Interviewer: Two chains are in play. The target is a DUF771 domain-containing protein from Vagococcus, possibly one domain of a longer protein.
Target sequence: MTINEFIDYIEQQLTSKESFYGKAMDDQLARNSRRAPAKRWNEVKMTRVIDKQWKELLTNIYNQIRPNVKKTTEPEDGWIEYIAQDDFVDSINESIYEIEFE
Starting binder, a 70-residue minibinder: MSEEKKEEIKKLIDKYLSMIIITLDSIRNILSSSSNDDDDDDVENRISVLLLFIKAYFKQLPKRIKKVLS
Where do they meet?

Designer: Two binder helices lie against target helices and a nearby loop. The target's surface is mixed. Leu57, Ile61, Ile96 and Ile99 are greasy; Asn60, Asn63, Gln64 and Ser95 are polar. Glu56, Glu94, Glu98, Glu100 and Glu102 carry negative charge, while Arg31, Arg35 and Lys52 carry positive charge. Structures and binding outcomes alike are computed here, not measured.

Interviewer: Start with D41E + Q60A. What do the old residues do?

Designer: Both sit on the binder's helix 2. Asp41 packs against the target's Trp41, and Gln60 packs on Ser95 and hydrogen-bonds to it and to the backbone of Glu94. The variant is less likely to bind, by the model, so the parent stays. Glu41 keeps Trp41 and adds a salt bridge to the target's Arg35, but Ala60 only comes near Glu94. A likely reason is that alanine's side chain cannot hydrogen-bond, though the pair doesn't prove which mutation hurts.

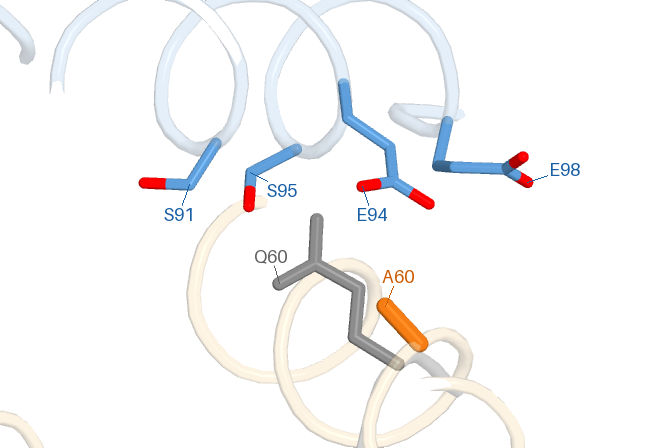
Q60A beside the target's Ser91, Glu94, Ser95 and Glu98; the old side chain is gray, the new one orange and the target's residues blue. Only one of the repeated predictions is pictured each time, with dashes for its possible hydrogen bonds; some don't hold up in repeat predictions, and the text doesn't count them.

Interviewer: Next, A56G + K63P, also on helix 2.

Designer: In the parent, Ala56 packs on the target's Glu98, and Lys63 forms a salt bridge with that same residue. By the model, this variant too is less likely to bind, and it is dropped. Gly56 makes only slight contact with Glu98 and Pro63 has no lasting contact; the binder's Lys55 also loses its salt bridge to Glu102. Proline carries no charge to offer Glu98, which probably contributes, but the two mutations can't be separated.

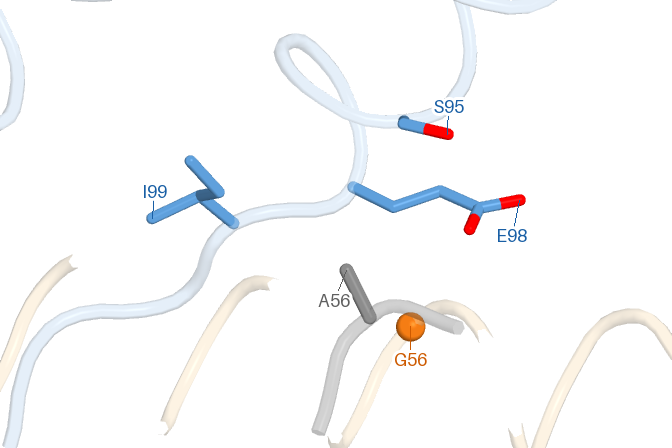
A56G beside the target's Ser95, Glu98 and Ile99.

Interviewer: And F53R + A56S?

Designer: Phe53 is the binder's main greasy contact, packing on the target's Leu57, Ile61, Ser95 and Ile99. Ala56 rests on Glu98. The model rates the variant less likely to bind, so the parent is unchanged. Arg53 still packs on Leu57 and hydrogen-bonds to Asn60 and Ser95, but it gives up both isoleucines. Ser56 only skims Ser95 and Glu98. Putting a charged chain where an aromatic ring met greasy residues looks like a poor trade.

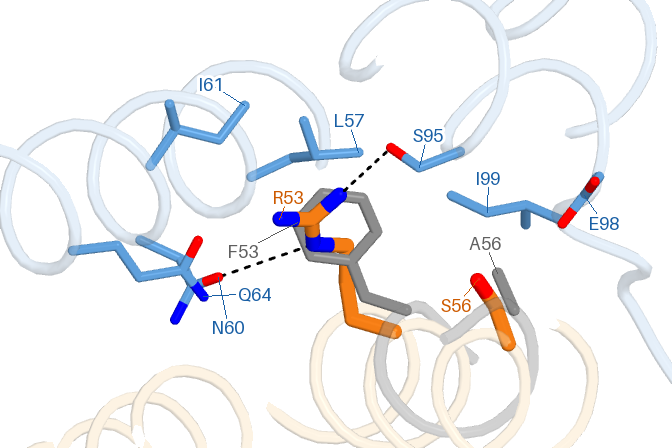
F53R and A56S beside the target's Leu57, Asn60, Ile61, Gln64, Ser95, Glu98 and Ile99.

Interviewer: I22L + K55N touches both helices. What is there beforehand?

Designer: Ile22, on helix 1, packs on the target's Asn63 and Gln64. Lys55, on helix 2, forms a salt bridge with Glu102. With both changed, the binder is less likely to bind, by the model, and the parent carries on. Leu22 keeps Gln64 but not Asn63, and Asn55 finds no stable partner. The missing salt bridge is a plausible cause, since asparagine is neutral, but the change at 22 may share the blame.

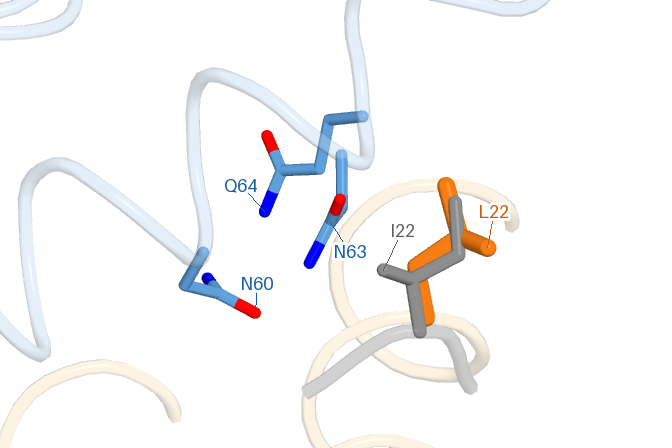
I22L beside the target's Asn60, Asn63 and Gln64.

Interviewer: What about I30K + K59N?

Designer: Ile30, on helix 1, only grazes the target's Glu56, while Lys59, on helix 2, forms a salt bridge with Glu100. The variant is about as likely to bind as the parent, by the model, and isn't carried forward. Lys30 now packs on Glu56 and forms a salt bridge with it; Asn59 loses Glu100 and merely approaches Glu98. One salt bridge appears as another goes, which may be why the result is level.

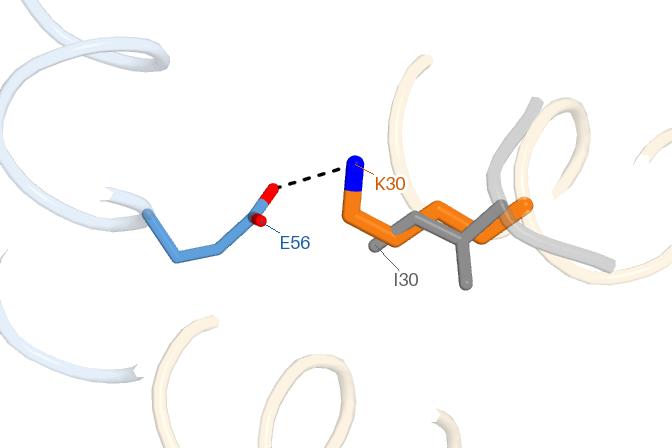
I30K beside the target's Glu56.

Interviewer: Then K15E + N45H.

Designer: Lys15, on helix 1, lies close to the target's Ser91 without really engaging it. Asn45, on helix 2, packs on Val49 and Gln53, and its backbone hydrogen-bonds to Gln53. The model sees no real change in how likely the variant is to bind, so the parent remains. His45 hydrogen-bonds to Asp27, Gln28 and Gln53 and packs on Arg31, while Glu15 makes only glancing contacts. Elsewhere the binder's Asp41 comes off Trp41, a loss that may offset the histidine's gains.

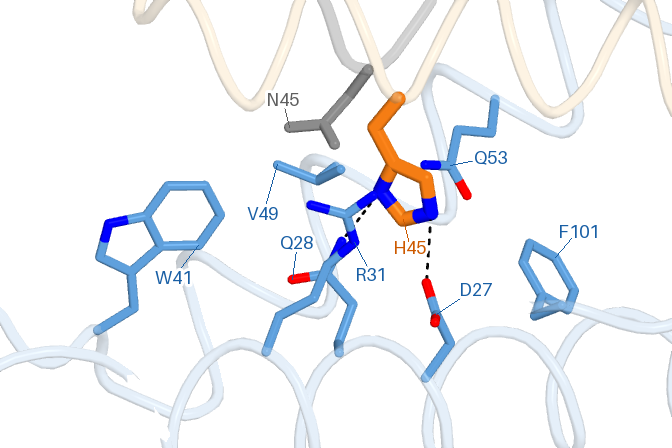
N45H beside the target's Asp27, Gln28, Arg31, Trp41, Val49, Gln53 and Phe101.

Interviewer: I22L comes back, this time as I22L + K55G.

Designer: The starting contacts are those already described: Ile22 on the target's Asn63 and Gln64, Lys55 paired with Glu102. This variant is also less likely to bind, by the model, and is set aside. Leu22 again holds only Gln64, and Gly55 touches nothing steadily. The binder's Gln60 picks up hydrogen bonds to Glu94 and the backbone of Ser91, yet that doesn't rescue the prediction. Glycine has no side chain to pair with Glu102, a likely part of the problem.

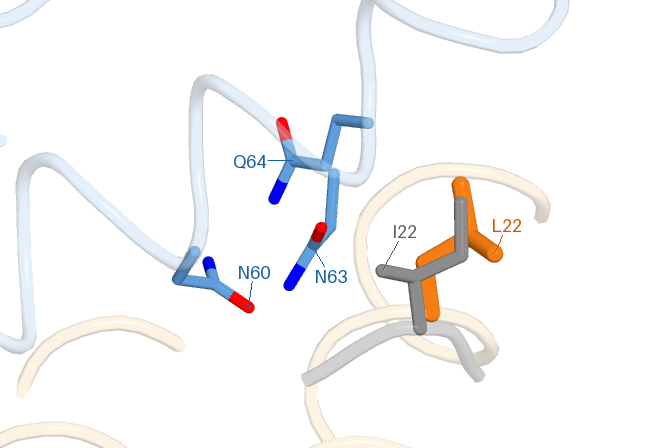
I22L, in the variant with K55G, beside the target's Asn60, Asn63 and Gln64.

Interviewer: Let's take L17M + N29S, both on helix 1.

Designer: Neither Leu17 nor Asn29 has a lasting contact with the target. The variant comes out about as likely to bind as the parent, by the model, and the parent is kept. Met17 and Ser29 don't reach the target either. With no interface contact made or broken at these positions, a flat result is unsurprising.

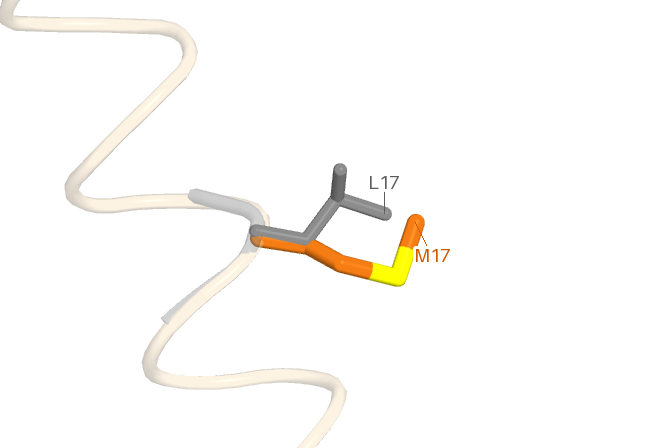
L17M, with no target residue close enough to be drawn.

Interviewer: I30Y + K59Y puts two tyrosines at positions seen before.

Designer: Ile30 grazes the target's Glu56, and Lys59 forms its salt bridge with Glu100. Here the variant is far less likely to bind, by the model, and the parent stands. The predicted placement is too uncertain for the new tyrosine contacts to be read. Losing the lysine's charge can't be the whole story, because K59N loses it too and, alongside I30K, stays level. The contacts leave this drop unexplained.

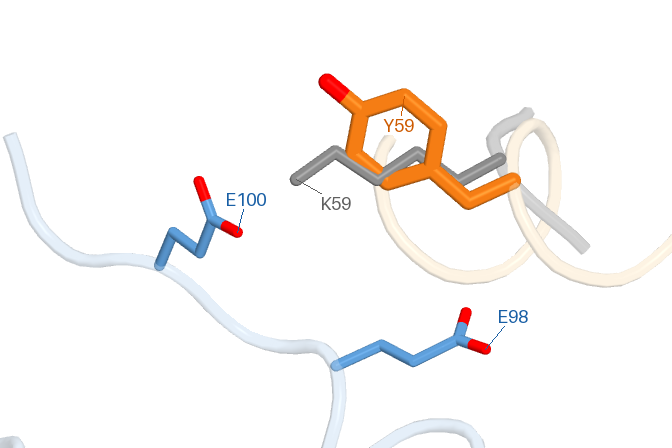
K59Y beside the target's Glu98 and Glu100.

Interviewer: Next is M19P + R64L.

Designer: Met19, on helix 1, packs on the target's Gln64. Arg64, on helix 2, forms a salt bridge with Glu94. By the model, the variant is far less likely to bind, and it goes no further. Pro19 still packs on Gln64, but Leu64 has no steady contact, and the binder's Ser26 and Tyr57 lose their hydrogen bonds to Asn60 and Gln64. Leucine can't replace arginine's charge opposite Glu94, which probably matters; how much the proline adds is unknown.

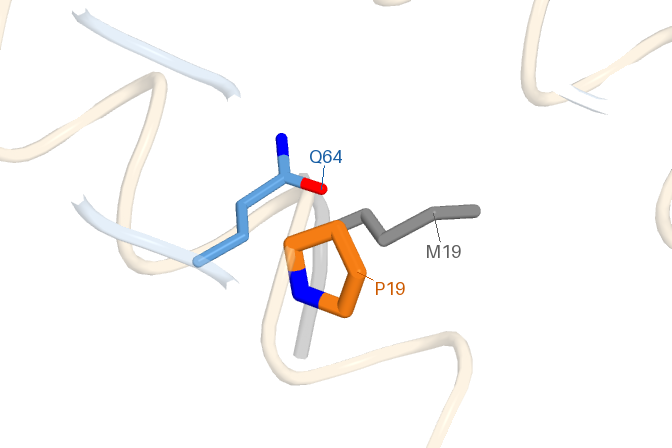
M19P beside the target's Gln64.

Interviewer: How does T23N + N45L look?

Designer: Thr23, on helix 1, hydrogen-bonds to the target's Asn60 and Gln64 and packs on Asn60. Asn45 packs on Val49 and Gln53, with its backbone bonded to Gln53. The prediction moves the wrong way: the variant is less likely to bind, by the model, and the parent is retained. Leu45 gains packing on Arg31 and Trp41 and keeps the backbone bond, whereas Asn23 only brushes Asn60. The lost hydrogen bonds at 23 may outweigh the new packing, but the pair leaves that open.

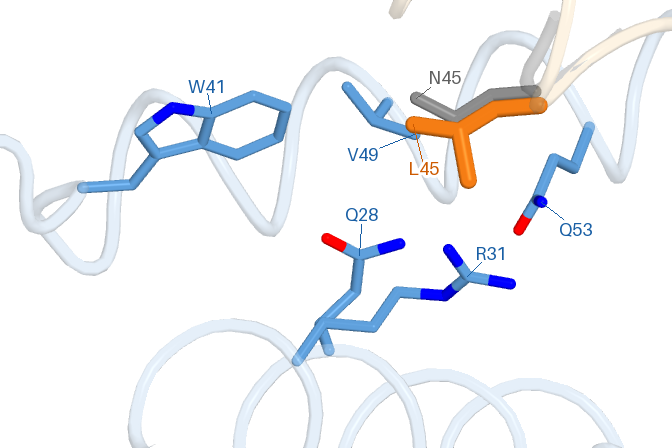
N45L beside the target's Gln28, Arg31, Trp41, Val49 and Gln53.

Interviewer: Now L17M + D41E, two mutations met earlier in other company.

Designer: Leu17 has no steady contact, and the binder's Asp41 packs on the target's Trp41. The variant is about as likely to bind as the parent, by the model, so nothing is carried forward. Glu41 again keeps Trp41 and adds a salt bridge to Arg35, while Met17 stays out of contact. The extra salt bridge brings no visible benefit in this setting. The result also makes Q60A the likelier culprit in the first variant.

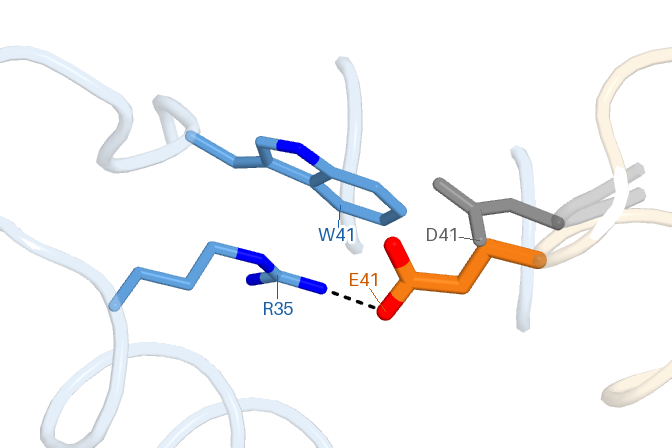
D41E beside the target's Arg35 and Trp41.

Interviewer: F53Y + Y57S changes two aromatic positions on helix 2.

Designer: Phe53 packs on the target's Leu57, Ile61, Ser95 and Ile99, and Tyr57 hydrogen-bonds to Gln64. This variant is more likely to bind, by the model, and becomes the parent. Tyr53 holds Leu57, Ser95 and Ile99 and swaps Ile61 for Ile96; Ser57 hydrogen-bonds to Ser95. Salt bridges also appear from the binder's Asp41 to Arg35 and Glu44 to Arg31. Tyrosine stays aromatic while adding polarity, which may suit this mixed patch, but the mutations aren't tested apart.

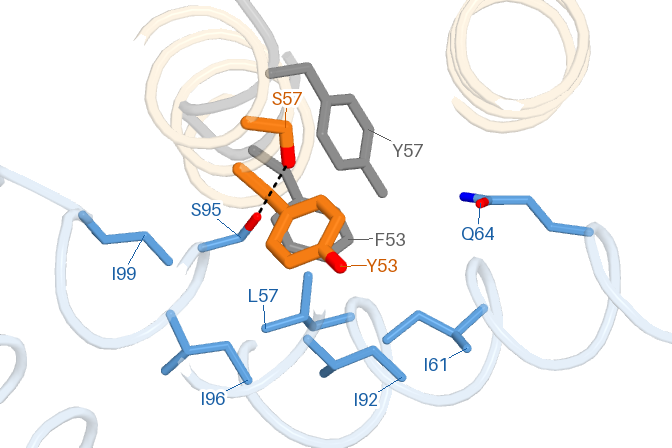
F53Y and Y57S beside the target's Leu57, Ile61, Gln64, Ile92, Ser95, Ile96 and Ile99.

Interviewer: On that new parent, consider R46F + K67P.

Designer: Arg46 forms a salt bridge with the target's Glu56, and Lys67 forms one with Asp87. Together the changes make the binder less likely to bind, by the model, so the parent with Tyr53 and Ser57 stays. Phe46 packs on Lys52 and Gln53 instead, and Pro67 has no stable contact. Both replacements are uncharged, so losing two salt bridges is the probable reason.

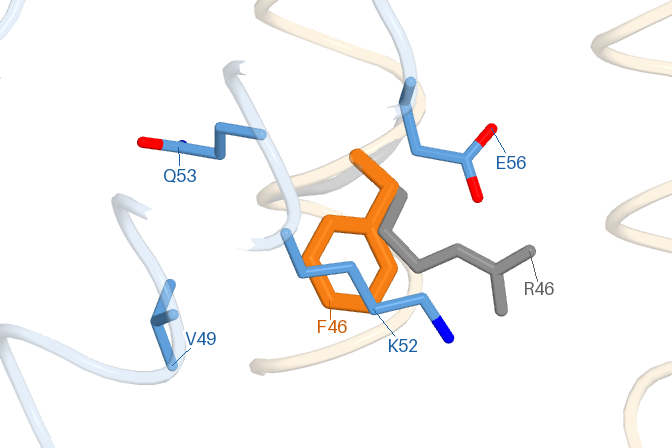
R46F beside the target's Val49, Lys52, Gln53 and Glu56.

Interviewer: S18D + D41E returns to position 41.

Designer: Ser18, on helix 1, barely meets the target's Gln64. Asp41 now packs on Trp41 and has a salt bridge with Arg35. The model makes this variant more likely to bind, and both mutations join the parent. Glu41 keeps those contacts and adds a salt bridge to Arg31; Asp18 is merely near Asn68. Glutamate's longer side chain may help it serve both arginines. Still, D41E was neutral in the earlier parent, so the new context or S18D may matter.

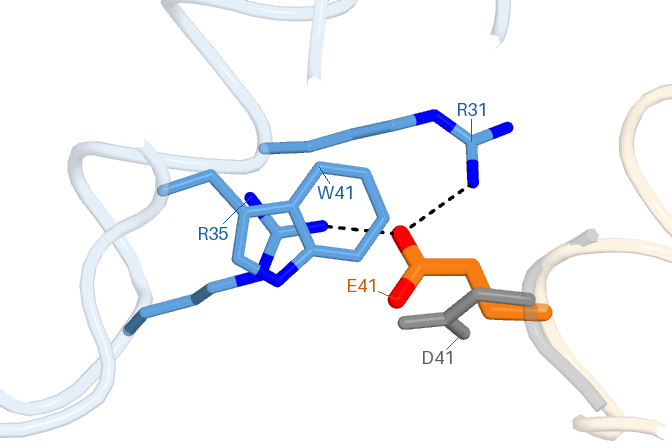
D41E, in the variant with S18D, beside the target's Arg31, Arg35 and Trp41.

Interviewer: And Y53H + Q60I?

Designer: Tyr53 packs on the target's Leu57, Ser95, Ile96 and Ile99; Gln60 now only skims Glu94 and Glu98. The variant is neither more nor less likely to bind, by the model, and the parent doesn't change. His53 loses Ile96 but hydrogen-bonds to Ser95, and Ile60 packs on Glu94, Ser95 and Glu98. Histidine is still an aromatic ring with polar character, which may be why the swap is tolerated.

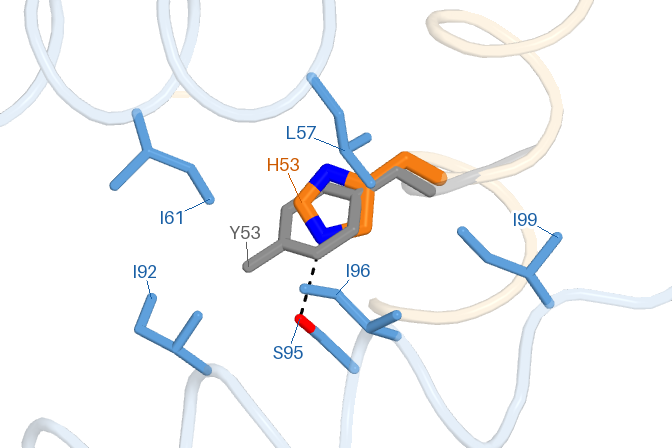
Y53H beside the target's Leu57, Ile61, Ile92, Ser95, Ile96 and Ile99.

Interviewer: Y53F + S57L works on the same neighborhood.

Designer: Tyr53 has the packing just described, and the binder's Ser57 hydrogen-bonds to the target's Ser95. The outcome is a large fall: far less likely to bind, by the model, with the parent kept. Phe53 packs only on the target's Leu57, and the binder's new Leu57 barely meets Ser95. The binder's Glu41 and Glu44 also lose their salt bridges to Arg31. Leucine can't hydrogen-bond through its side chain, a likely factor; phenylalanine alone isn't shown to be harmful.

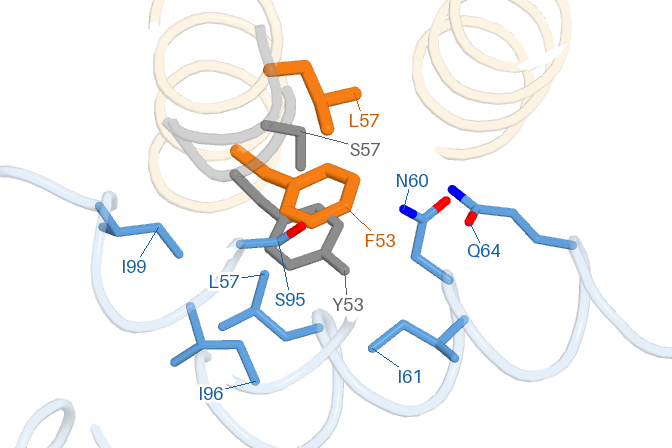
Y53F and S57L beside the target's Leu57, Asn60, Ile61, Gln64, Ser95, Ile96 and Ile99.

Interviewer: What happens with I22T + K67R?

Designer: Ile22 packs on the target's Asn63 and Gln64, and Lys67 forms a salt bridge with Asp87. With these mutations the binder is more likely to bind, by the model, and both are carried forward. Thr22 packs on the same two residues, while Arg67 forms its salt bridge with Glu94 instead. The binder's Asp42 also pairs with Lys52. A more polar side chain may suit Asn63 and Gln64 better, though the arginine could equally be responsible.

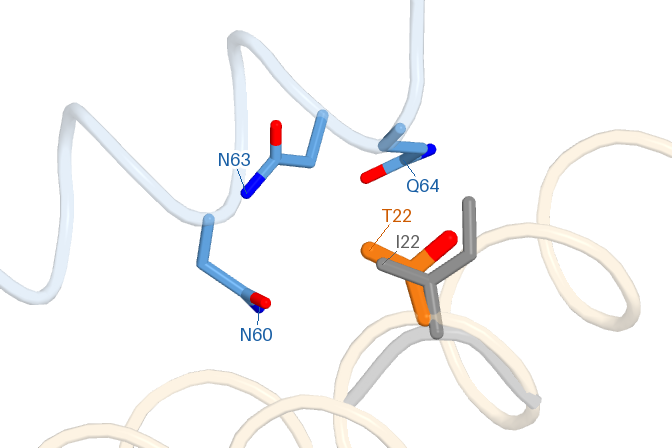
I22T beside the target's Asn60, Asn63 and Gln64.

Interviewer: Which design stands at the end?

Designer: The one carrying F53Y, Y57S, S18D, D41E, I22T and K67R. It is far more likely to bind than the starting design, by the model; whether it really binds is unknown.
Final binder sequence: MSEEKKEEIKKLIDKYLDMIITTLDSIRNILSSSSNDDDDEDVENRISVLLLYIKASFKQLPKRIKRVLS

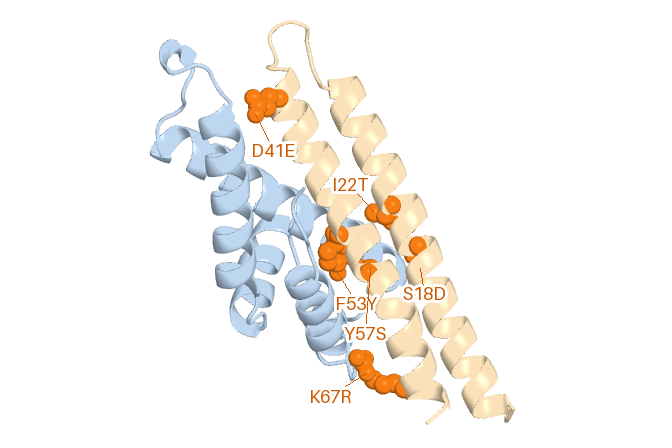
The whole final complex, with the target pale blue, the binder pale orange and the side chains that differ from the start as orange spheres.

Interviewer: So what does this target want from a binder?

Designer: The predictions favor an aromatic side chain at binder position 53, against the target's Leu57, Ser95 and Ile99. Tyrosine is in the best design, histidine holds level, and arginine appears in a weaker variant. Near Ser95, a small polar serine at 57 looks safer than leucine, though both were changed alongside position 53.

Around that center, charge should oppose charge. Glutamates at 41 and 44 face Arg31, with 41 also reaching Arg35. Positive side chains suit 46, 55, 64 and 67, facing Glu56, Glu102 and Glu94. Variants that neutralize them all fare worse, but always with a second mutation. Position 59 is less clear: asparagine is tolerated beside I30K, while tyrosine beside I30Y is not.

On helix 1, Thr22 and Thr23 suit the polar stretch of Asn60, Asn63 and Gln64. The predictions advise against proline in either helix, stripping the charges that face the glutamates, and trading Gln60 for alanine. Isoleucine at 60 is tolerated beside Y53H, so packing there may serve too. Positions 17 and 29, out of contact, offer little to gain.